User: The target is 6-carboxy-5,6,7,8-tetrahydropterin synthase from Hyphomonadaceae.

Target sequence: MTSQTTRPEPASGSTAPSLSGRTFEVSRAGHFEAAHHLAPKDPNHPYGQLHGHSFRVEIAVSGVVKEGEDWVADFAILGDVLANVTGILDHSYLNEIPGLELPTLERICVWIADRVLPDLPRLTRVSVSRPSLSETCTLRLGES

Starting nanobody, numbered sequentially: EVQLVESGGGLVQAGGSLRLSCVASGITVSTSHLAWYRQPPGNERDWVATIVDELIAYADSVKGRFTVSRDNAKNTLYLQMNSLEPEDTATYYCWDQANDIWGQGTLVTVSS

Predicted starting complex, target first:
Amino acid sequence: MTSQTTRPEPASGSTAPSLSGRTFEVSRAGHFEAAHHLAPKDPNHPYGQLHGHSFRVEIAVSGVVKEGEDWVADFAILGDVLANVTGILDHSYLNEIPGLELPTLERICVWIADRVLPDLPRLTRVSVSRPSLSETCTLRLGES
Amino acid sequence: EVQLVESGGGLVQAGGSLRLSCVASGITVSTSHLAWYRQPPGNERDWVATIVDELIAYADSVKGRFTVSRDNAKNTLYLQMNSLEPEDTATYYCWDQANDIWGQGTLVTVSS
């Protein structure tokens, strides 16, 4: 469902088309390397070894461009937030991170969203991928 | 038409409590991405808290003192404010992310 609310046209003498009333999604992606254990733990099982993967993370915010501005969000802020959360996950054993004891892609998405949301109140999407396996999980927040 | 109407503001002494309400129409509070912002006198709006699906986030300045909740039967978002400080003095607004709609605001004044 699209919004019925529109903003007034800019009063300036701008020759560029107005962005008022349009909703945009902006995103950035990063990566981290981490280990995890996918099988039930069995102290006698020979496959108790950790598995390592490269992960791609994408976070997105959505919104309407405010009057007098030309963007929805500052990409540098998205980058800083993304770097912080991926920095926690990078070179880690995910199973030992509180909240990721069962580190499915779905749970990683939720964990990231929870950590990112205070810095990006307009967060609407988190995607986590294992590119080598062509696997992606996307968490969509709220309705639009 | 989407409308958000805040209420519950007033004058309170430091250390006191207030509960703000945001009554919504045109959207369903239980499934919406909603937030509280505040605008201190002479300053820009600051983010206070967000609720979306199961996730709730708070600004550091209010964490532990403010609580967001919903009443789905009344289609209302609440902000419970405890241990109020003079720095919490502001006009408080609720905001709907999907439609980019703000309420009119409700003034909270915390006296020392």
């Amino acid at each position: 469902m699209t919004s019925q609310t529109t903003r007034p046209e800019p009063a300036s003498g701008s020759t560029a088309p107005s962005l008022s009333g349009r909703t945009f999604e902006v995103s950035r992606a990063g990566h981290f390397e981490a280990a995890h254990h996918l099988a039930p733990k069995d102290p006698n099982h020979p496959y108790g070894q950790l598995h390592g993967h490269s992960f791609r993370v994408e976070i997105a915010v959505s919104g309407v461009v405010k009057e007098g501005e030309d963007w929805v969000a500052d990409f540098a802020i998205l980058g800083d937030v993304l770097a912080n959360v991926t920095g926690i996950l990078d070179h880690s054993y995910l199973n030992e991170i509180p909240g990721l004891e069962l580190p499915t892609l779905e749970r990683i998405c939720v964990w990231i969203a929870d950590r990112v949301l205070p810095d990006l109140p307009r967060l609407t999407r988190v995607s986590v991928s294992r590119p080598s396996l062509s696997e992606t999980c996307t968490l969509r927040l709220g309705e639009s | 038409e989407v409308q958000l109407v805040e209420s519950g503001g007033g004058l309170v002494q430091a250390g006191g409590s207030l509960r703000l309400s945001c009554v919504a129409s045109g959207i369903t509070v239980s499934t919406s991405h909603l937030a509280w912002y505040r605008q201190p006198p002479g300053n820009e709006r600051d983010w206070v808290a967000t609720i979306v699906d199961e996730l709730i986030a708070y600004a550091d300045s209010v964490k532990g003192r403010f609580t967001v909740s919903r009443d789905n039967a009344k289609n209302t978002l609440y902000l419970q404010m405890n241990s109020l400080e003079p720095e919490d003095t502001a006009t408080y607004y609720c905001w709907d992310q999907a439609n980019d709609i703000w309420g009119q605001g409700t003034l909270v004044t915390v006296s020392s």

Expert: All structures and binding effects here come from computer prediction, not from laboratory measurement.

User: The binder's Ala57, in CDR2, rests against Leu117 and Pro118 on a target helix. Is there any binding penalty from A57V?

Expert: None is predicted, and no bonus either, so the starting design remains the incumbent. Valine touches the same residues, while the binder's Thr50 and Val52 lose Leu117 and its Leu55 loses Ala113. The extra bulk seems to bring no new packing.

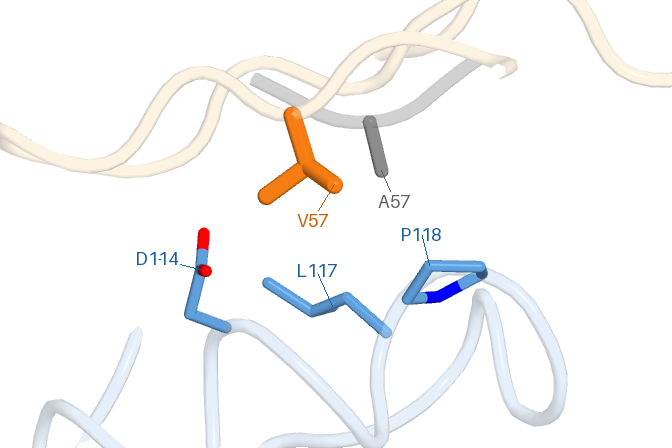
A57V beside target Asp114, Leu117 and Pro118, with the old side chain gray, the new one orange and target residues blue. Here and below, any dashes link polar atoms that lie close in one sampled model; the text goes by what most predictions agree on, which may be fewer bonds.

User: Val52, also in CDR2, sits against the target's Leu117 and Leu141. Does V52M bind more tightly or more loosely?

Expert: Far more loosely, by prediction. The variant has no reliable pose, so its contacts are unknown. Methionine is hydrophobic too, but may be too long for the space between these leucines.

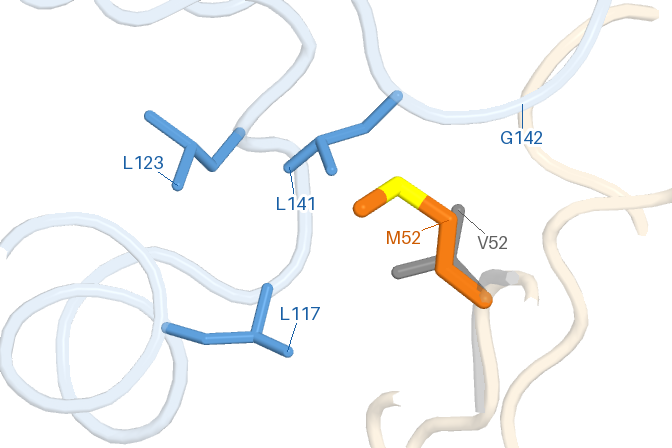
V52M, overlaid on the earlier pose, with target Leu117, Leu123 and Leu141.

User: In CDR1, His33 hydrogen-bonds to the backbone of target Pro121 and leans on Arg122. How does H33L affect the favorability of binding?

Expert: It drops sharply in the prediction, and no convincing complex emerges. Leucine lacks both the flat ring and the hydrogen-bonding nitrogens, either of which could matter beside this target loop.

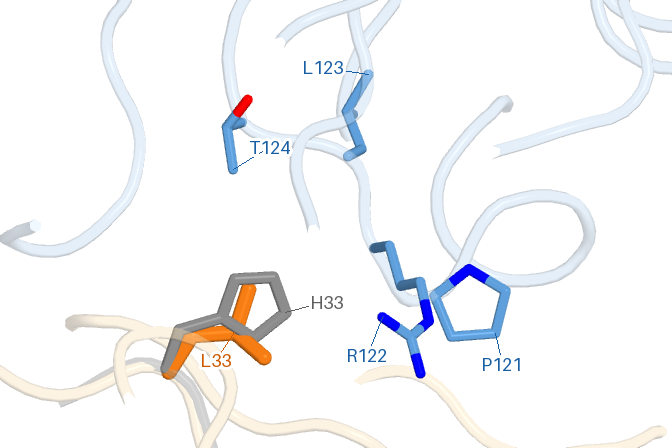
H33L, overlaid on the earlier pose, with target Pro121, Arg122 and Leu123.

User: In CDR2, Asp53 hydrogen-bonds to the target's Gly142 backbone, and Leu55 contacts its Ala113, Leu117 and Leu141. Does D53N/L55F carry a penalty?

Expert: Yes, a predicted penalty. The binder's placement becomes uncertain, so contacts offer no explanation, and neither mutation can be blamed individually.

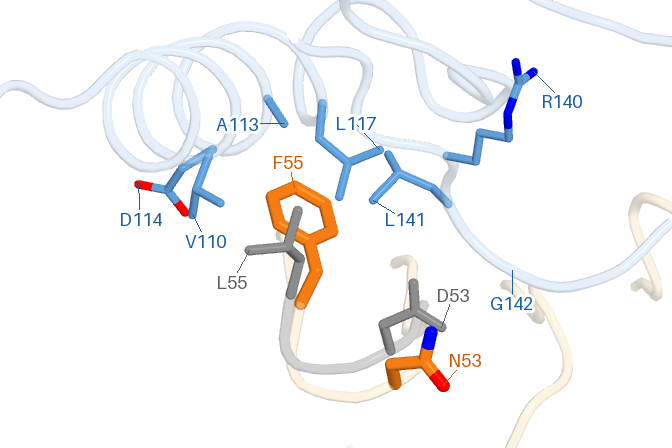
D53N/L55F, overlaid on the earlier pose, with target Ala113, Leu117, Leu141 and Gly142.

User: With Leu55 still on that hydrophobic patch, is L55I alone tighter or looser?

Expert: It is predicted to be much looser, with no dependable pose. Isoleucine matches leucine in size but branches closer to the backbone, which may suit the patch or the CDR2 turn poorly.

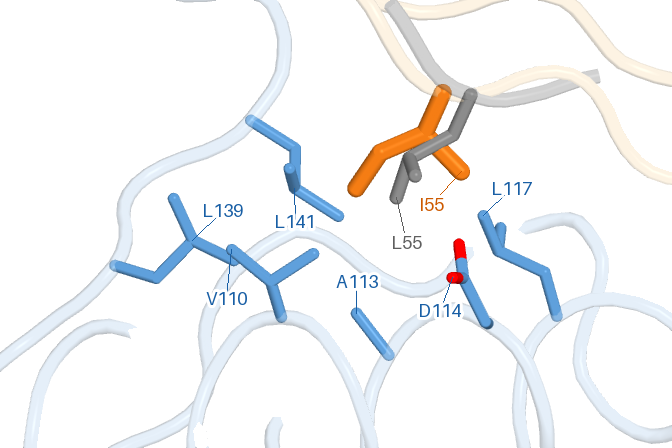
L55I with target Ala113, Leu117 and Leu141.

User: Thr31, in CDR1, only grazes the target's Gly142 and Glu143. What does T31V do to favorability?

Expert: The computed favorability is about unchanged, and the incumbent stays. Val31 lies against Glu143 and their backbones form a hydrogen bond, while the binder's Val52 loses Leu117. These small shifts may cancel.

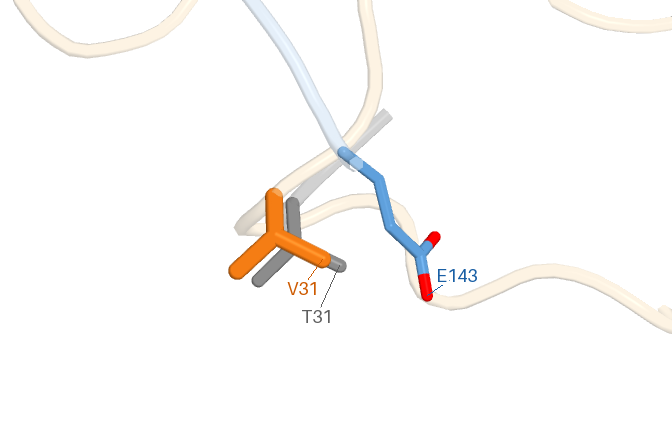
T31V with target Glu143.

User: Starting again from the lightly engaged Thr31 and from Leu55 on its patch, is there a penalty from T31R/L55F?

Expert: None; it's a predicted bonus, and this variant becomes the incumbent. Arg31 makes the same Glu143 contacts that valine did. Phe55 spreads across the target's Val110, Ala113, Asp114, Leu139 and Leu141, although both it and Val52 are now off Leu117. Broader packing could help, as could a positive charge near Glu143, though no salt bridge appears. The credit belongs to the pair.

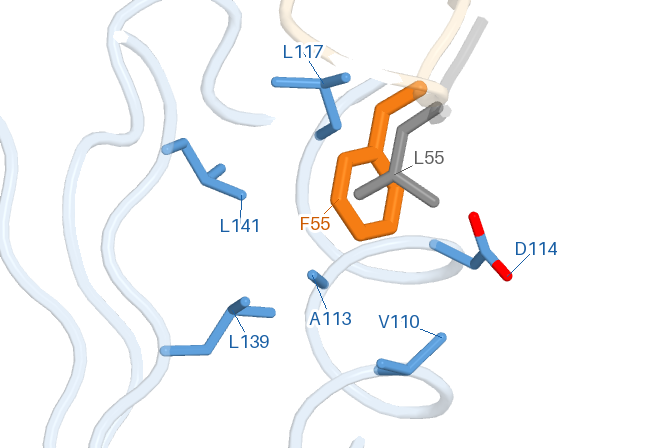
L55F with target Val110, Ala113, Asp114, Leu139 and Leu141.

User: Asp100, in CDR3, has lost its original salt bridge to target Arg122 and now touches only Val64. Does D100M bind more tightly or more loosely?

Expert: More tightly, according to the model, so it is carried forward. Met100 lies along the target's Thr23 and the strand residues Ser62, Gly63 and Val64, while the binder's Trp95 loses Arg122. Removing an unpaired charge from beside a hydrophobic residue plausibly helps.

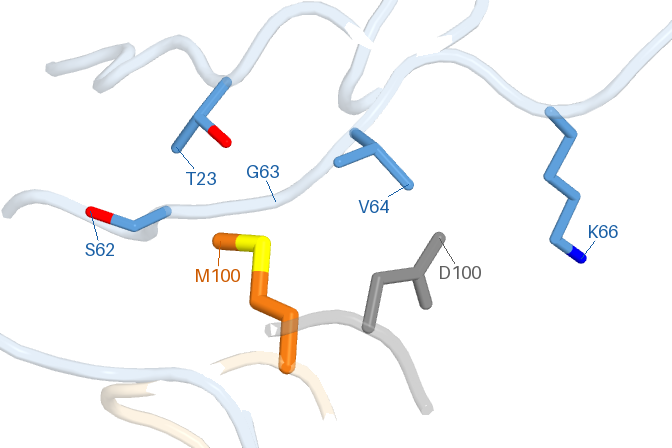
D100M with target Thr23, Ser62, Gly63 and Val64.

User: With Met100 lying along that strand, how does M100S affect favorability?

Expert: It is essentially unaffected in the prediction, and methionine stays. Serine touches only target Val64, but also hydrogen-bonds to its backbone. That bond may replace the lost packing, or shedding aspartate's charge may have been what mattered.

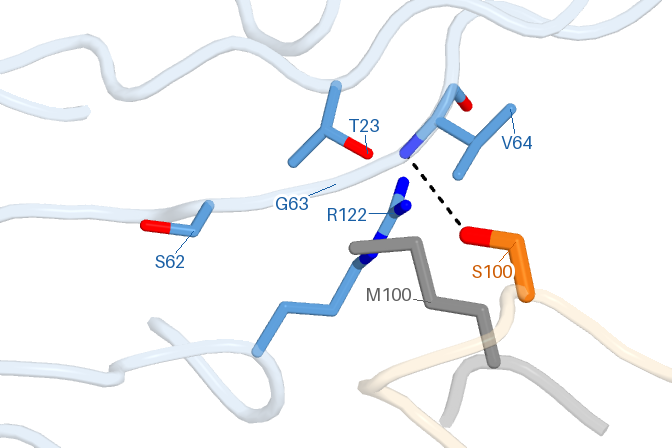
M100S with target Ser62, Gly63 and Val64.

User: Asp53 still bonds to the target's Gly142 backbone. Any penalty from D53E?

Expert: Neither penalty nor bonus is expected, so aspartate remains. Glutamate makes the same hydrogen bond, suggesting that the site can accommodate a longer side chain.

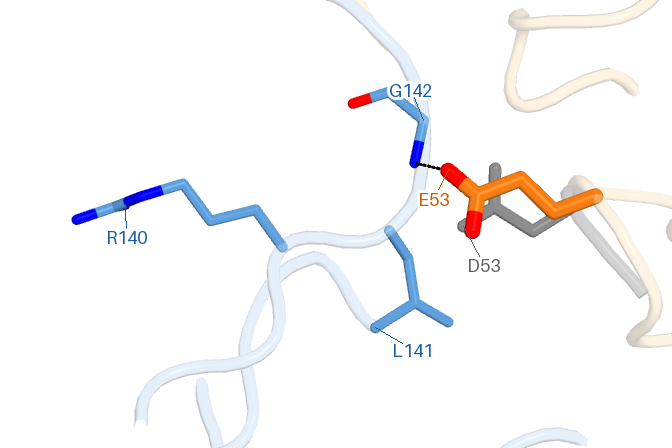
D53E with target Arg140, Leu141 and Gly142.

User: Taking the same Asp53 and its bond to Gly142, is D53A tighter or looser?

Expert: Far looser, the prediction says. Alanine has no lasting contact with the target, and a new bond from the binder's Gln97 to the target's Arg122 backbone does not compensate. The hydrogen bond at position 53 probably anchors CDR2.

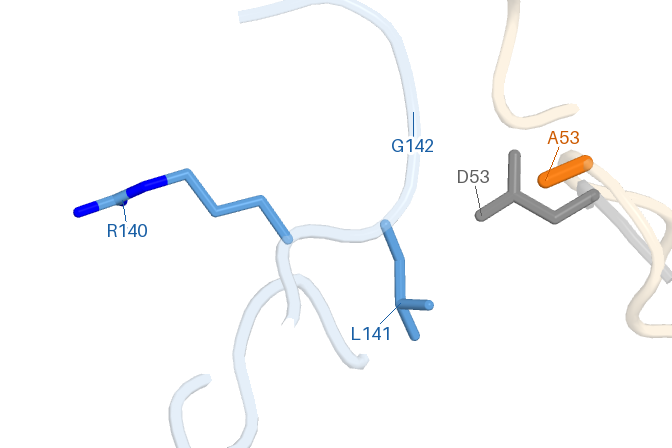
D53A with target Arg140, Leu141 and Gly142.

User: Phe55 covers the target's Val110, Ala113, Asp114, Leu139 and Leu141. How does favorability respond to F55I?

Expert: It goes down in the model. Isoleucine reaches only Ala113 and Leu117 on the helix, losing the strand leucines. This second setback with isoleucine suggests that its shape cannot bridge helix and strand.

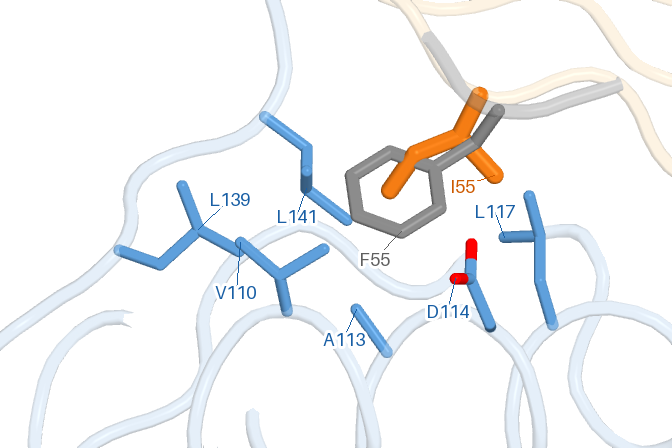
F55I with target Ala113, Leu117, Leu139 and Leu141.

User: Ala98, in CDR3, just brushes Glu143 and Ser144 at the end of the target chain. Is there a penalty from A98Y?

Expert: None; a gain is predicted, making this the incumbent. Tyr98 nestles against the target's Ser62, Thr124, Gly142, Glu143 and Ser144. It hydrogen-bonds to the Leu141 backbone, and its own backbone pairs with that of Val64. Elsewhere, the binder's Tyr37 bonds to Arg122, Trp95 regains Arg122, and His33 gains Thr124 while losing its Pro121 bond. Tyrosine apparently fills vacant space and supplies a polar tip for exposed backbone.

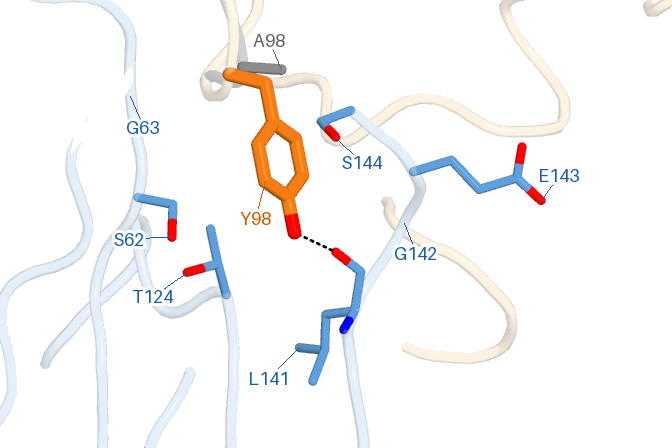
A98Y, with the old binder overlaid on the new pose, beside target Ser62, Thr124, Leu141 and Glu143.

User: Val52 now touches target Leu141. Gln97, in CDR3, bonds to the target's Ser62 backbone and rests on Arg122. Is V52W/Q97D tighter or looser?

Expert: Much looser in the prediction, without a trustworthy pose. Tryptophan may crowd the site, as methionine seemed to, while aspartate is shorter than glutamine and cannot donate a side-chain hydrogen bond. Their effects cannot be separated.

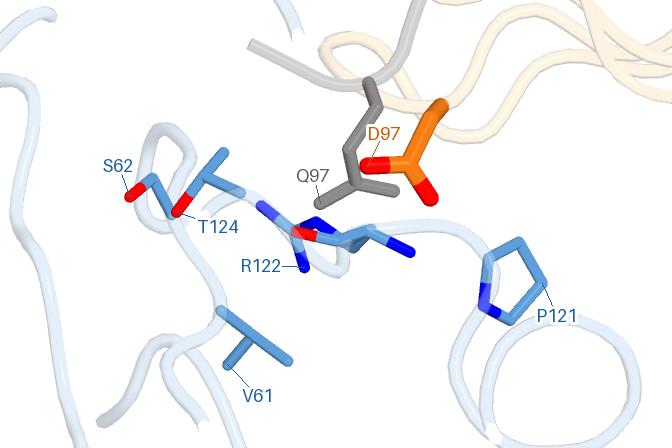
Q97D with target Ser62, Pro121 and Arg122.

User: Phe55 still spans the target's helix and its Leu139 and Leu141. What does F55L do to favorability?

Expert: It is predicted to stay about level, so phenylalanine is kept. Leucine returns to Ala113, Leu117 and Leu141, and the binder's Tyr37 loses its Arg122 bond. Unlike isoleucine, leucine still reaches the strand, which may explain why the ring is dispensable in this design.

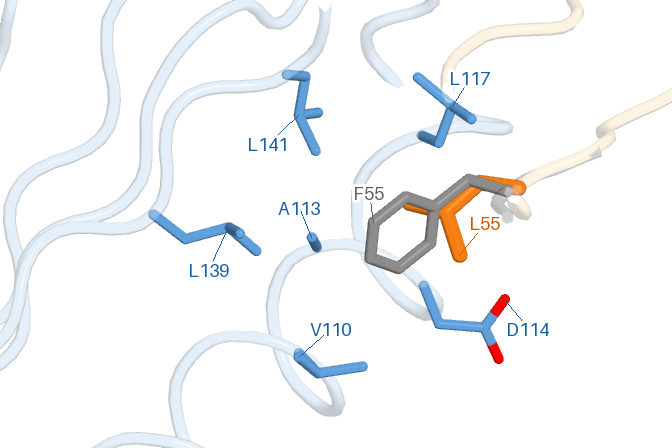
F55L with target Ala113, Leu117 and Leu141.

User: Ala57 remains against the target's Leu117 and Pro118. Any penalty from A57Y?

Expert: Yes, a large predicted one. Tyrosine keeps those contacts, and also touches and hydrogen-bonds to target Asp114. The binder's His33 regains its Pro121 bond but loses Thr124, while Tyr37 loses Arg122 and Thr50 loses Leu117. The ring probably pushes the binder out of position, in a space that tolerated valine.

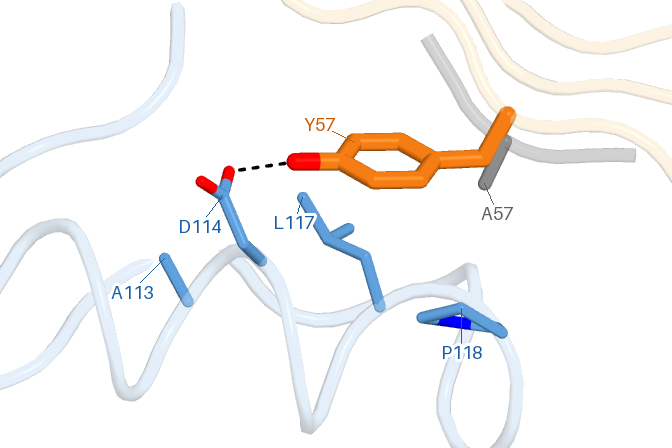
A57Y with target Asp114, Leu117 and Pro118.

User: Asp53 touches target Leu141 and bonds to the Gly142 backbone, while Ile101, in CDR3, hardly meets target Lys66. Is D53N/I101T tighter or looser?

Expert: Neither; it is predicted to bind about as well, and the incumbent stands. Asn53 keeps both contacts and adds a bond to the target's Arg140 backbone. Thr101 bonds to Lys66, and the binder's His33 gains Leu141. The added polar bonds may merely replace bonds to water. Position 53 seems not to need a charge here, although the second mutation could mask a cost.

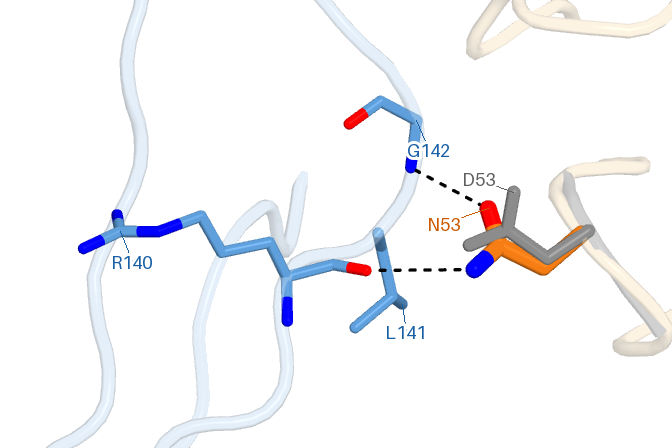
D53N with target Arg140, Leu141 and Gly142.

User: Which design comes out best overall?

Expert: The one carrying T31R/L55F/A98Y/D100M. It is predicted to bind far better than the starting design, and its interface is modelled with confidence.

Final sequence: EVQLVESGGGLVQAGGSLRLSCVASGITVSRSHLAWYRQPPGNERDWVATIVDEFIAYADSVKGRFTVSRDNAKNTLYLQMNSLEPEDTATYYCWDQYNMIWGQGTLVTVSS

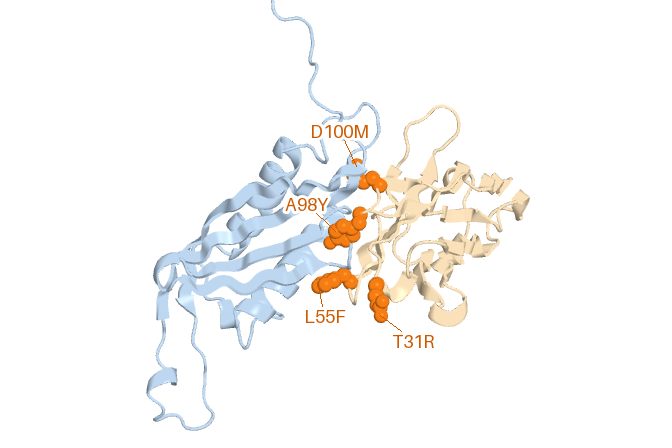
The final complex, with the target pale blue, the binder pale orange and the side chains that differ from the start as orange spheres.

User: What does this target want from a binder?

Expert: The predictions favor a close hydrophobic fit from CDR2 over the target's helix, from Val110 to Pro118, and the neighboring Leu139 and Leu141. That means phenylalanine or leucine at binder position 55, compact valine at 52, and alanine or valine at 57. The binder's Trp47 and Thr50 also contact this helix, though neither is varied.

Around that patch, they favor partners for exposed target backbone. Position 53 needs a side chain that can hydrogen-bond to Gly142, such as aspartate, glutamate or possibly asparagine. Tyrosine at 98 both fills space and bonds to Leu141. His33 is best retained beside the target's Arg122, which the binder's Tyr37, Trp95 and Gln97 also engage. At 100, uncharged methionine or serine suits the surface by target Val64. Arginine at 31 lies against Glu143, but its benefit is seen only together with Phe55.

The predictions argue against larger side chains at 52, tyrosine at 57, isoleucine at 55, leucine at 33 and alanine at 53. Extra contacts are not enough to improve predicted binding, and seem to help most when they leave the surrounding fit intact.